A binder for this site on a Planctomycetota anti-sigma factor antagonist faces a mixed surface. Greasy helical side chains lie beside glutamates, serines and exposed loop backbone, so covering the nonpolar parts risks stripping water from polar groups that then need new partners.

Target sequence: MAAGQRRLDIEEVGDVTVARFLDKKILDENNIQMIGNQLFGLVDEDGRKKIVLDFANVEYLSSAALGKLITMNNKVKAAKGKLRLCNIRPEILEVFTITKLNKVLDIKPDQDQALAGL

Starting nanobody: QVQLQESGGGLVQAGGSLRLSCTTSGRTSSIDTVSWFRQAPGEEREFVGAIIAEIGYTDYADSVKGRFTISRDNAKNTFYLQMNSLKTEDTAVYYCAAKVTLGYLTVGSYDYWGQGTQVTVSS

The two are predicted to dock like this:
């Protein structure tokens, strides 16, 4: 990945990695690819097992980004880890609900609830 | 930056079928969700169905579920509404609408609209 193009703010809370998206808009194909690569690296390169993705800064999300999230979920599961998502704004969360992706992805209202029991 | 044009409307007998097309142009790679809406005279515009392009998810209003199908032809930048078993209450102007981000599927959430195509179902 290119140095200095950090897309995630990483915080360690105990043995849990909290990754907060820095981008307000996750719409552009190149941006989505860079974000995806940084997400996958948490598992593939850094060996992280317990991950919380924090969407508090994310105002716009495309369906191409959903594909990256599904891939990330599969990677974490294959590594015998846990992935949770949190702070997804209501209009985006509605899409997860109607598509039933909320049954595949473990989504919590906020960071405290996403961390609970990890 | 996205233009939508409906076609394929017309007069059809009850029980018949009709396929509407929504041809997209401009920055078509940015289109995330396409929906069909319809409006009968004196009525508010109502949701018919939607497709979320990248994942192929479709959803339909209860009144058309099982009779209407939305599909996409990526090579032609075109979305279709296949309408089967048409009823007189399906008579309306049909609109396609597009948005470039995930969100609600309500009328007010769409960025781009076509001009509409008339569908008239005779008994």
């Amino acid at each position: 990945m290119a140095a200095g193009q950090r897309r995630l703010d990483i915080e360690e809370v105990g043995d849990v990695t909290v990754a907060r998206f820095l981008d307000k808009k996750i719409l552009d194909e190149n941006n989505i690819q860079m974000i995806g690569n940084q997400l996958f690296g948490l598992v593939d390169e850094d060996g992280r097992k317990k991950i919380v993705l924090d969407f508090a800064n994310v105002e716009y999300l495309s369906s191409a980004a959903l594909g990256k999230l599904i891939t990330m979920n599969n990677k974490v599961k294959a590594a015998k880890g846990k992935l949770r998502l949190c702070n997804i704004r209501p209009e985006i969360l509605e899409v997860f609900t109607i598509t039933k992706l909320n049954k595949v992805l473990d989504i919590k209202p906020d960071q405290d609830q996403a961390l609970a029991g990890l | 930056q996205v233009q939508l044009q409906e076609s394929g409307g017309g007069l059809v007998q009850a029980g018949g079928s009709l396929r509407l097309s929504c041809t997209t142009s401009g920055r078509t790679s940015s289109i995330d969700t396409v929906s069909w809406f319809r409006q009968a005279p004196g009525e508010e515009r109502e949701f018919v169905g939607a497709i979320i392009a990248e994942i192929g998810y479709t959803d339909y209003a209860d009144s058309v579920k099982g009779r209407f199908t939305i599909s996409r032809d990526n090579a032609k930048n075109t979305f279709y509404l296949q309408m089967n078993s048409l009823k007189t209450e399906d008579t309306a102007v049909y609109y396609c609408a597009a948005k470039v981000t995930l969100g609600y599927l309500t009328v007010g959430s769409y960025d781009y609209w076509g001009q509409g195509t008339q569908v008239t179902v005779s008994s």

All structures and binding effects described here come from computation rather than experiment. Residues are numbered sequentially along each chain, not by an antibody scheme. Each trial is compared with the reference, the best design so far.

Trial 1, E54G+T101D, is predicted to destabilize the complex greatly. In the reference, Glu54 of CDR2 rests against target Ser63 and Ala64, while Thr101 of CDR3 meets target Tyr60 and hydrogen-bonds to the Leu61 backbone. The variant cannot be placed reliably. A carboxylate may be costly so near that backbone, but neither substitution is tested alone.

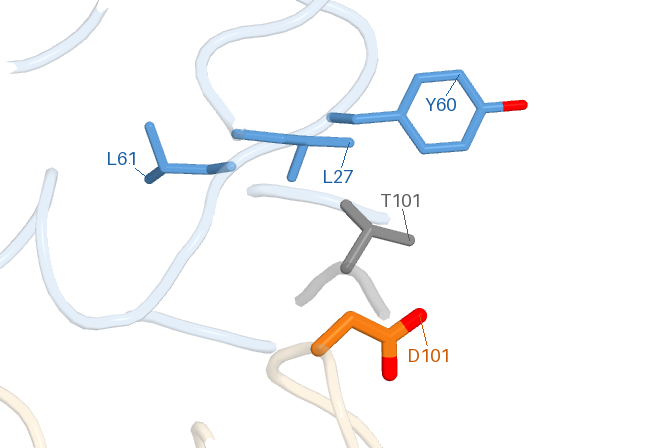
T101D near target Leu27, Tyr60 and Leu61, with the old side chain gray, the new one orange and target residues blue. Dashes in these pictures mark polar contacts in a single prediction; the text follows the consensus of the predictions, so the two can differ.

In trial 2, T101S raises predicted affinity. Serine keeps the contact with target Tyr60 but loses the hydrogen bond to Leu61, so the contacts do not explain the gain. Shedding a methyl group may ease the loop's fit. This variant becomes the reference.

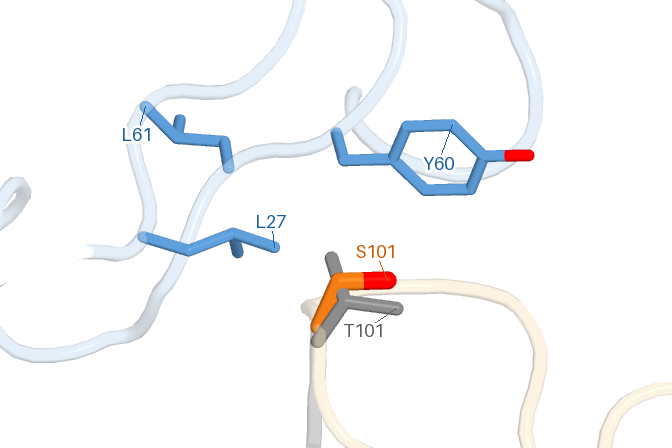
T101S beside target Leu27, Tyr60 and Leu61.

Trial 3, E54G+L102I, is predicted to bind better. Gly54 trades the glutamate's contacts for a hydrogen bond from its backbone to target Ser63. In CDR3, Ile102 preserves leucine's backbone pairing with target Leu61 and its contacts with Ser63, Leu66 and Val95, but reaches Ile92 instead of Ser62, plausibly a better neighbor for a hydrocarbon. Binder Asp32 also gains a hydrogen bond to target Ser62, and binder Ile55 settles against target Leu66 and Thr99. Both substitutions are carried forward and share the credit.

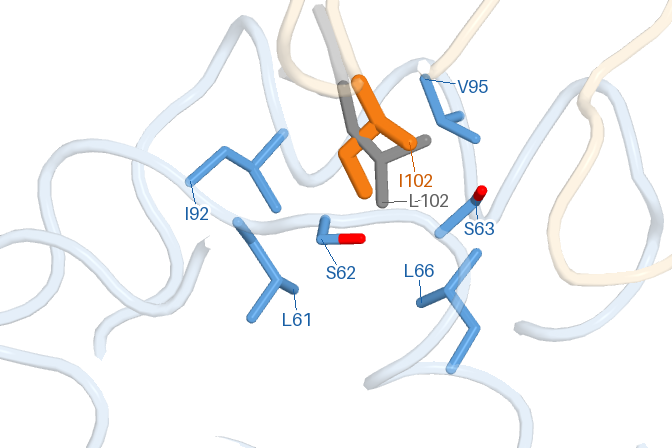
L102I among target Leu61, Ser62, Ser63, Leu66, Ile92 and Val95.

With Y57I+Y104R in trial 4, predicted affinity falls sharply. In CDR2, Ile57 still touches target Thr99 but lacks tyrosine's hydrogen bond to the Ile98 backbone. In CDR3, Tyr104 lies across target Pro90, Glu91 and Glu94, whereas arginine leaves the proline and forms a salt bridge with Glu94. Binder Asp59 gains contact with target Ile98, yet the additions evidently fail to compensate.

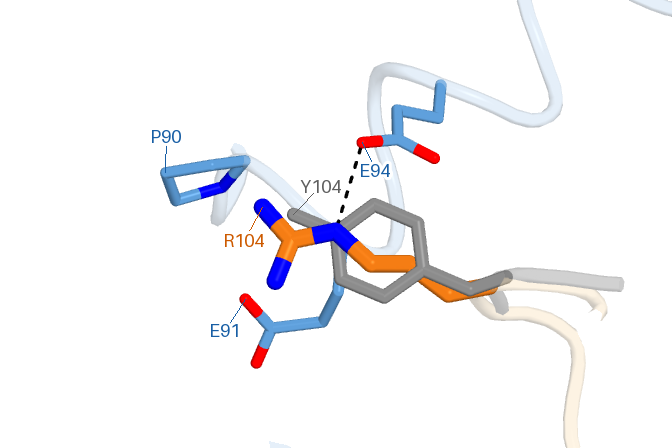
Y104R with target Pro90, Glu91 and Glu94.

Trial 5 makes Y104R alone, which is expected to hurt. The salt bridge forms again, while the contact with target Pro90 and the bond from binder Asp32 to target Ser62 disappear. A flat ring seems to suit this helix better than a flexible, charged chain. The milder loss suggests that Y57I added to the damage in trial 4.

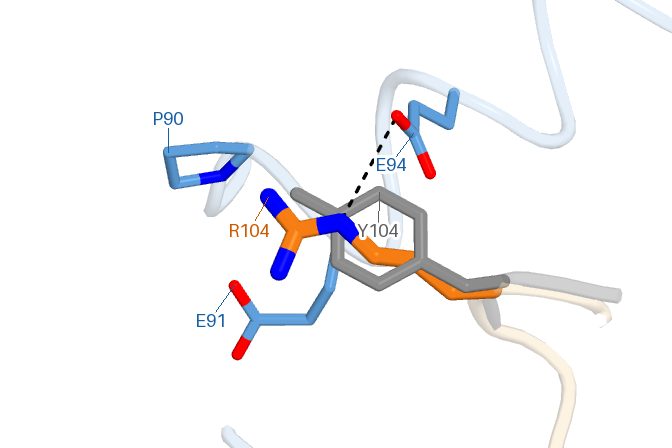
Y104R alone, facing target Pro90, Glu91 and Glu94.

I102S+Y104T, in trial 6, is predicted to bind far worse. No dependable arrangement of the complex emerges. Small polar residues probably cannot replace isoleucine among the target's aliphatic side chains and tyrosine over its helix, though their separate costs are unknown.

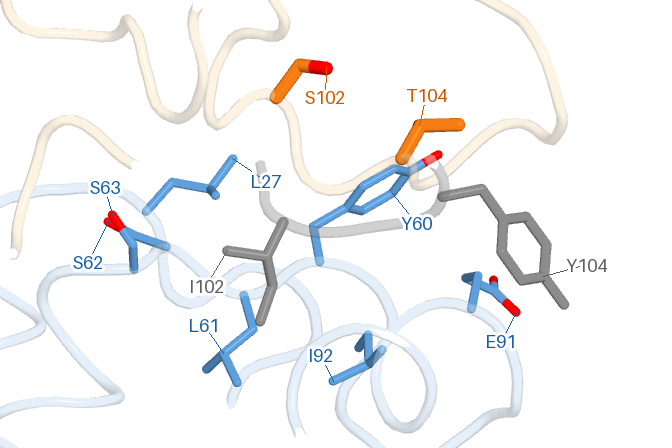
I102S+Y104T laid onto the reference pose, near target Tyr60, Leu61, Glu91 and Ile92.

Trial 7 introduces L105Y in CDR3, and predicted affinity is much lower. Leucine sits against target Ile98, which tyrosine only grazes despite its size. The rigid ring may be the wrong shape for this aliphatic contact.

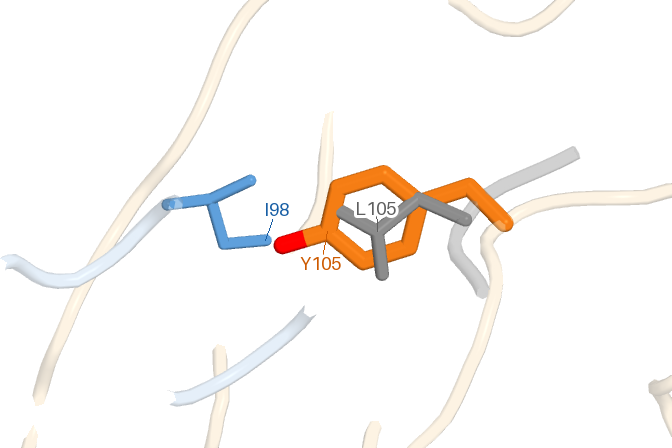
L105Y next to target Ile98.

In trial 8, the CDR2 pair A53L+Y57F is predicted to stabilize the complex. Leu53, like alanine, hardly reaches target Ser63. Phe57 gives up the hydrogen bond to the backbone of target Ile98 and instead leans on that residue as well as Thr99, while binder Asp59 also comes against Ile98. Nonpolar packing may outweigh the lost bond, although Leu53 could contribute indirectly. Both substitutions enter the reference.

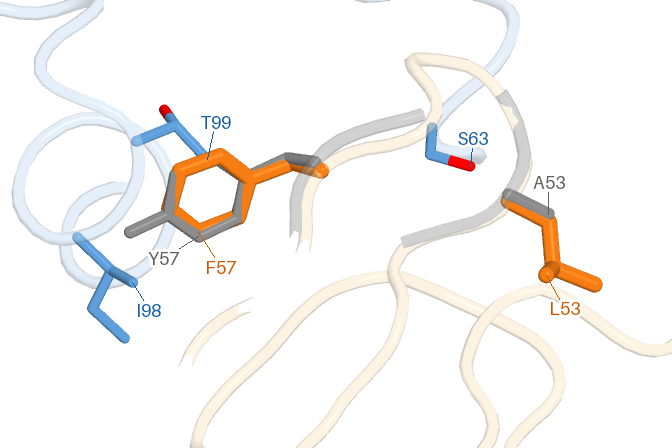
A53L+Y57F with target Ser63, Ile98 and Thr99.

Trial 9, F57R+G103I, is expected to hurt severely. In the reference, Phe57 covers target Ile98 and Thr99, and Gly103 of CDR3 skims target Glu91 and Val95. The variant's placement is uncertain, so a charge on the nonpolar patch and crowding in the loop are only possible explanations.

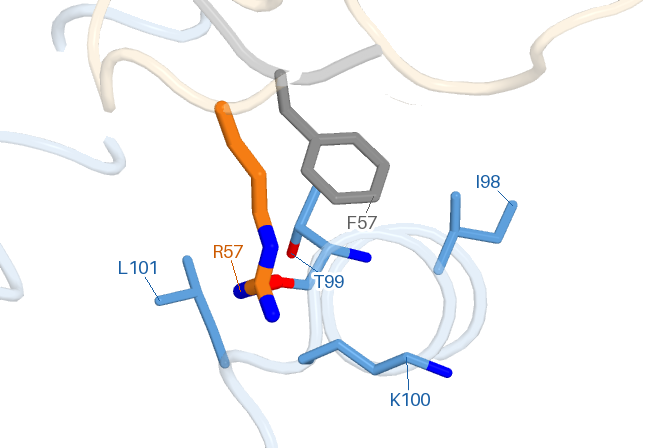
F57R near target Ile98, Thr99, Lys100 and Leu101.

Y104K+L105I lowers predicted affinity steeply in trial 10. Lys104 only brushes target Glu91 and Glu94, where the ring lay broadly, and Ile105 loses leucine's steady hold on target Ile98. The bond from binder Asp32 to target Ser62 goes too. Complementary charge and similar greasiness appear insufficient without matching shape.

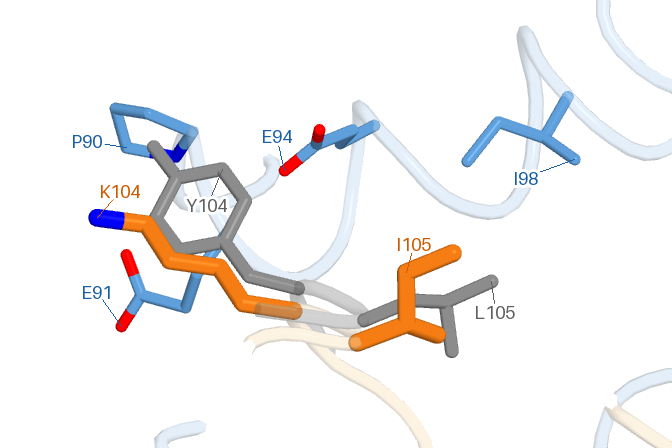
Y104K+L105I along target Pro90, Glu91, Glu94 and Ile98.

Trial 11 shortens CDR2 side chains with I52V+D59S and is predicted to bind worse. Ile52 lightly touches target Ser63, Val95 and Thr99, but valine stays near only Ser63. Ser59 loses aspartate's contact with target Ile98. Together they probably leave the helix less well covered.

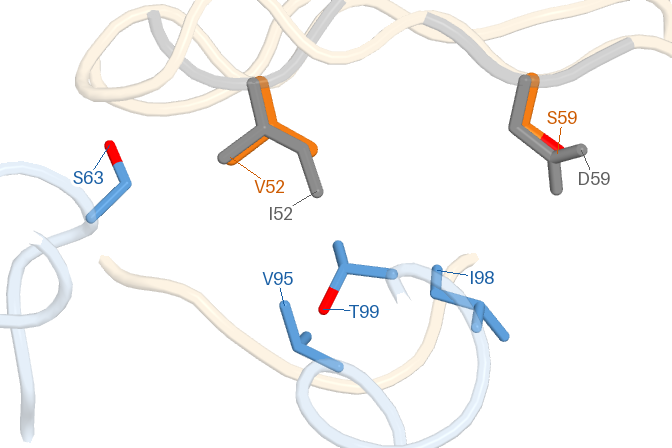
I52V+D59S opposite target Ser63, Val95, Ile98 and Thr99.

For F57M+G103L in trial 12, predicted affinity is far lower. The model gives no trustworthy pose from which to read new contacts. Methionine removes the ring that covered target Ile98 and Thr99, and leucine adds bulk near target Glu91 and Val95. As in trial 9, either position could be responsible.

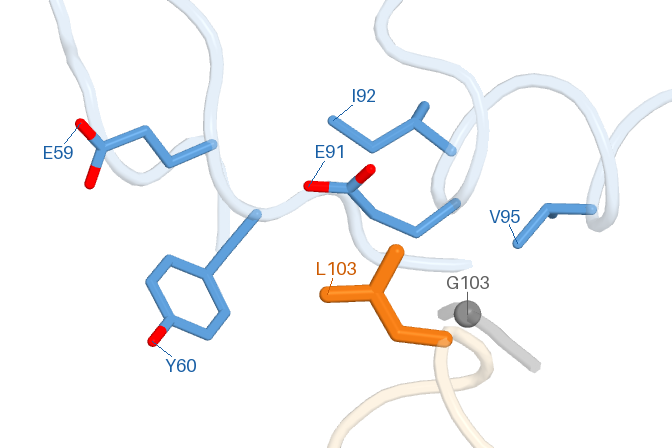
G103L near target Tyr60, Glu91, Ile92 and Val95.

D59G, in trial 13, is predicted to destabilize the complex strongly. Glycine retains little of aspartate's contact with target Ile98, and the interface rearranges. Binder Phe47 now meets target Ile98, and binder Ile52 presses on target Ser63 and Val95. However, binder Asp32 loses its bond to target Ser62, while binder Ile55 and Phe57 part from target Thr99 and Ile98, respectively. Asp59 may therefore help position its neighbors.

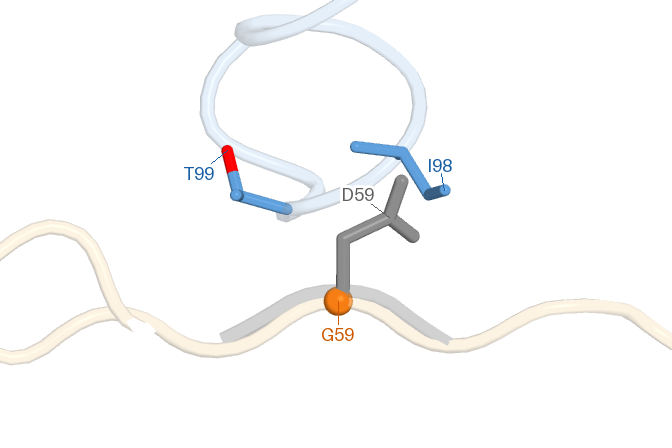
D59G by target Ile98 and Thr99, with the old binder laid onto the new pose.

Trial 14, D32E+I102L, is predicted to bind much worse. In CDR1, Glu32 keeps the hydrogen bonds to target Ser62 and Ser63 but no longer nestles against Ser63. Leu102 exchanges target Ile92 for Ser62, reversing the shift in trial 3. Since the chemistry is conserved, length or branching probably accounts for the loss.

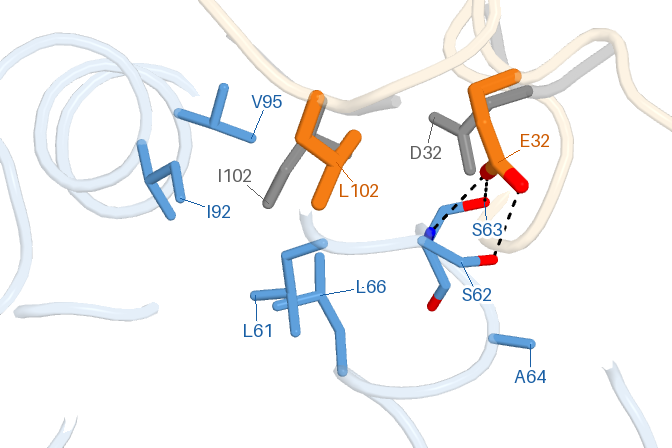
D32E+I102L among target Leu61, Ser62, Ser63, Leu66, Ile92 and Val95.

With I102P in trial 15, predicted affinity falls a long way. The complex cannot be modelled with confidence. Proline has no amide hydrogen and constrains the loop, so it likely disrupts the backbone pairing with target Leu61, besides lacking isoleucine's reach toward Leu66, Ile92 and Val95.

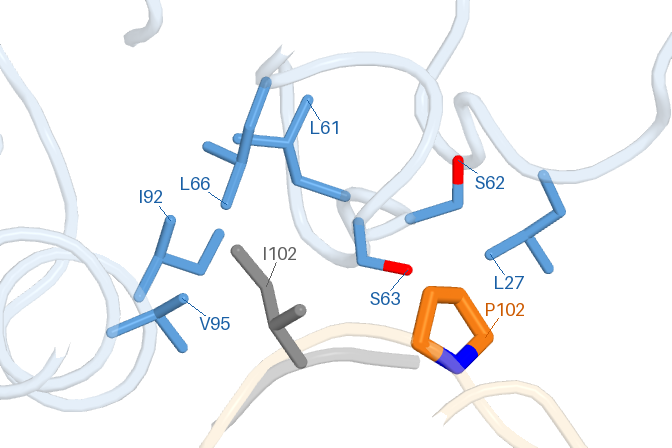
I102P with target Leu61, Leu66, Ile92 and Val95.

Trial 16 combines I55L+Y104K and is expected to hurt greatly. In CDR2, Leu55 keeps target Leu66 and Thr99 and adds target Leu101. Lys104 holds only target Glu91, losing Pro90 and Glu94. Binder Ile102 gains contact with target Ser62 as binder Asp32 loses its hydrogen bond there. The missing ring is a plausible cause given trial 5, but I55L is not tested separately.

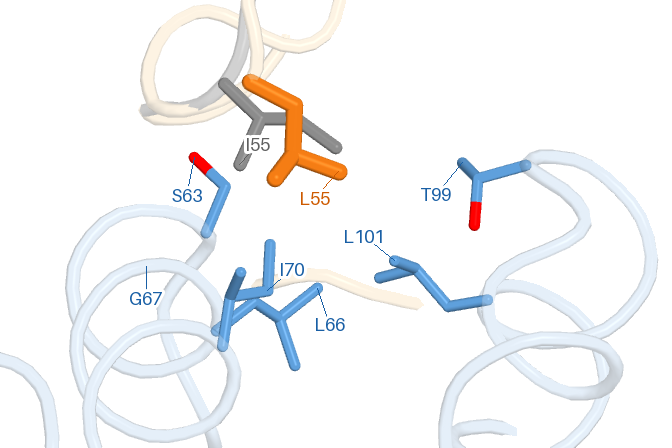
I55L near target Leu66, Ile70, Thr99 and Leu101.

The best design overall is the reference set in trial 8. It carries A53L+E54G+Y57F+T101S+L102I, has a confidently modelled interface and is predicted to bind far better than the start.

Final sequence: QVQLQESGGGLVQAGGSLRLSCTTSGRTSSIDTVSWFRQAPGEEREFVGAIILGIGFTDYADSVKGRFTISRDNAKNTFYLQMNSLKTEDTAVYYCAAKVSIGYLTVGSYDYWGQGTQVTVSS

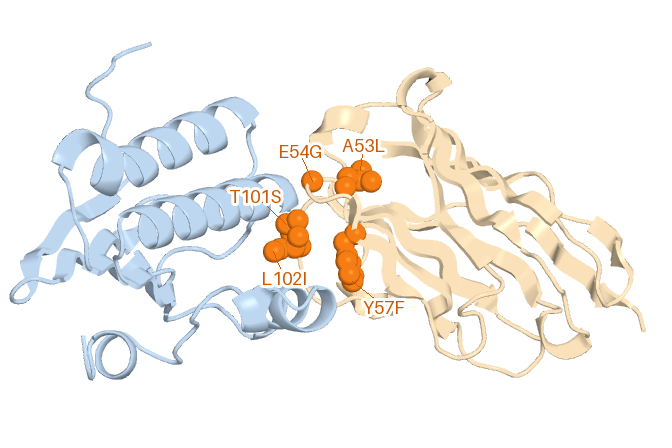
The whole final complex, with the target pale blue, the binder pale orange and side chains that differ from the start as orange spheres.

The predictions favor a binder centered on Ile102, whose backbone pairs with target Leu61 while its branched side chain reaches Leu66, Ile92 and Val95. Around it, they prefer a small serine at binder position 101, tyrosine at 104 over target Pro90 and the glutamates, and leucine at 105 against target Ile98. In CDR2, nonpolar Ile55 and Phe57, supported by Asp59, cover target Leu66, Ile98 and Thr99. Binder Asp32 and the Gly54 backbone supply hydrogen bonds to the target's serines.

The predictions disfavor exchanging the binder's Tyr104 for a positive charge, putting proline at 102 or tyrosine at 105, and removing the side chain at 59. Bulk at 103, nonaromatic residues at 57, aspartate at 101 and a longer acid at 32 also look unfavorable, though that evidence comes only from paired substitutions.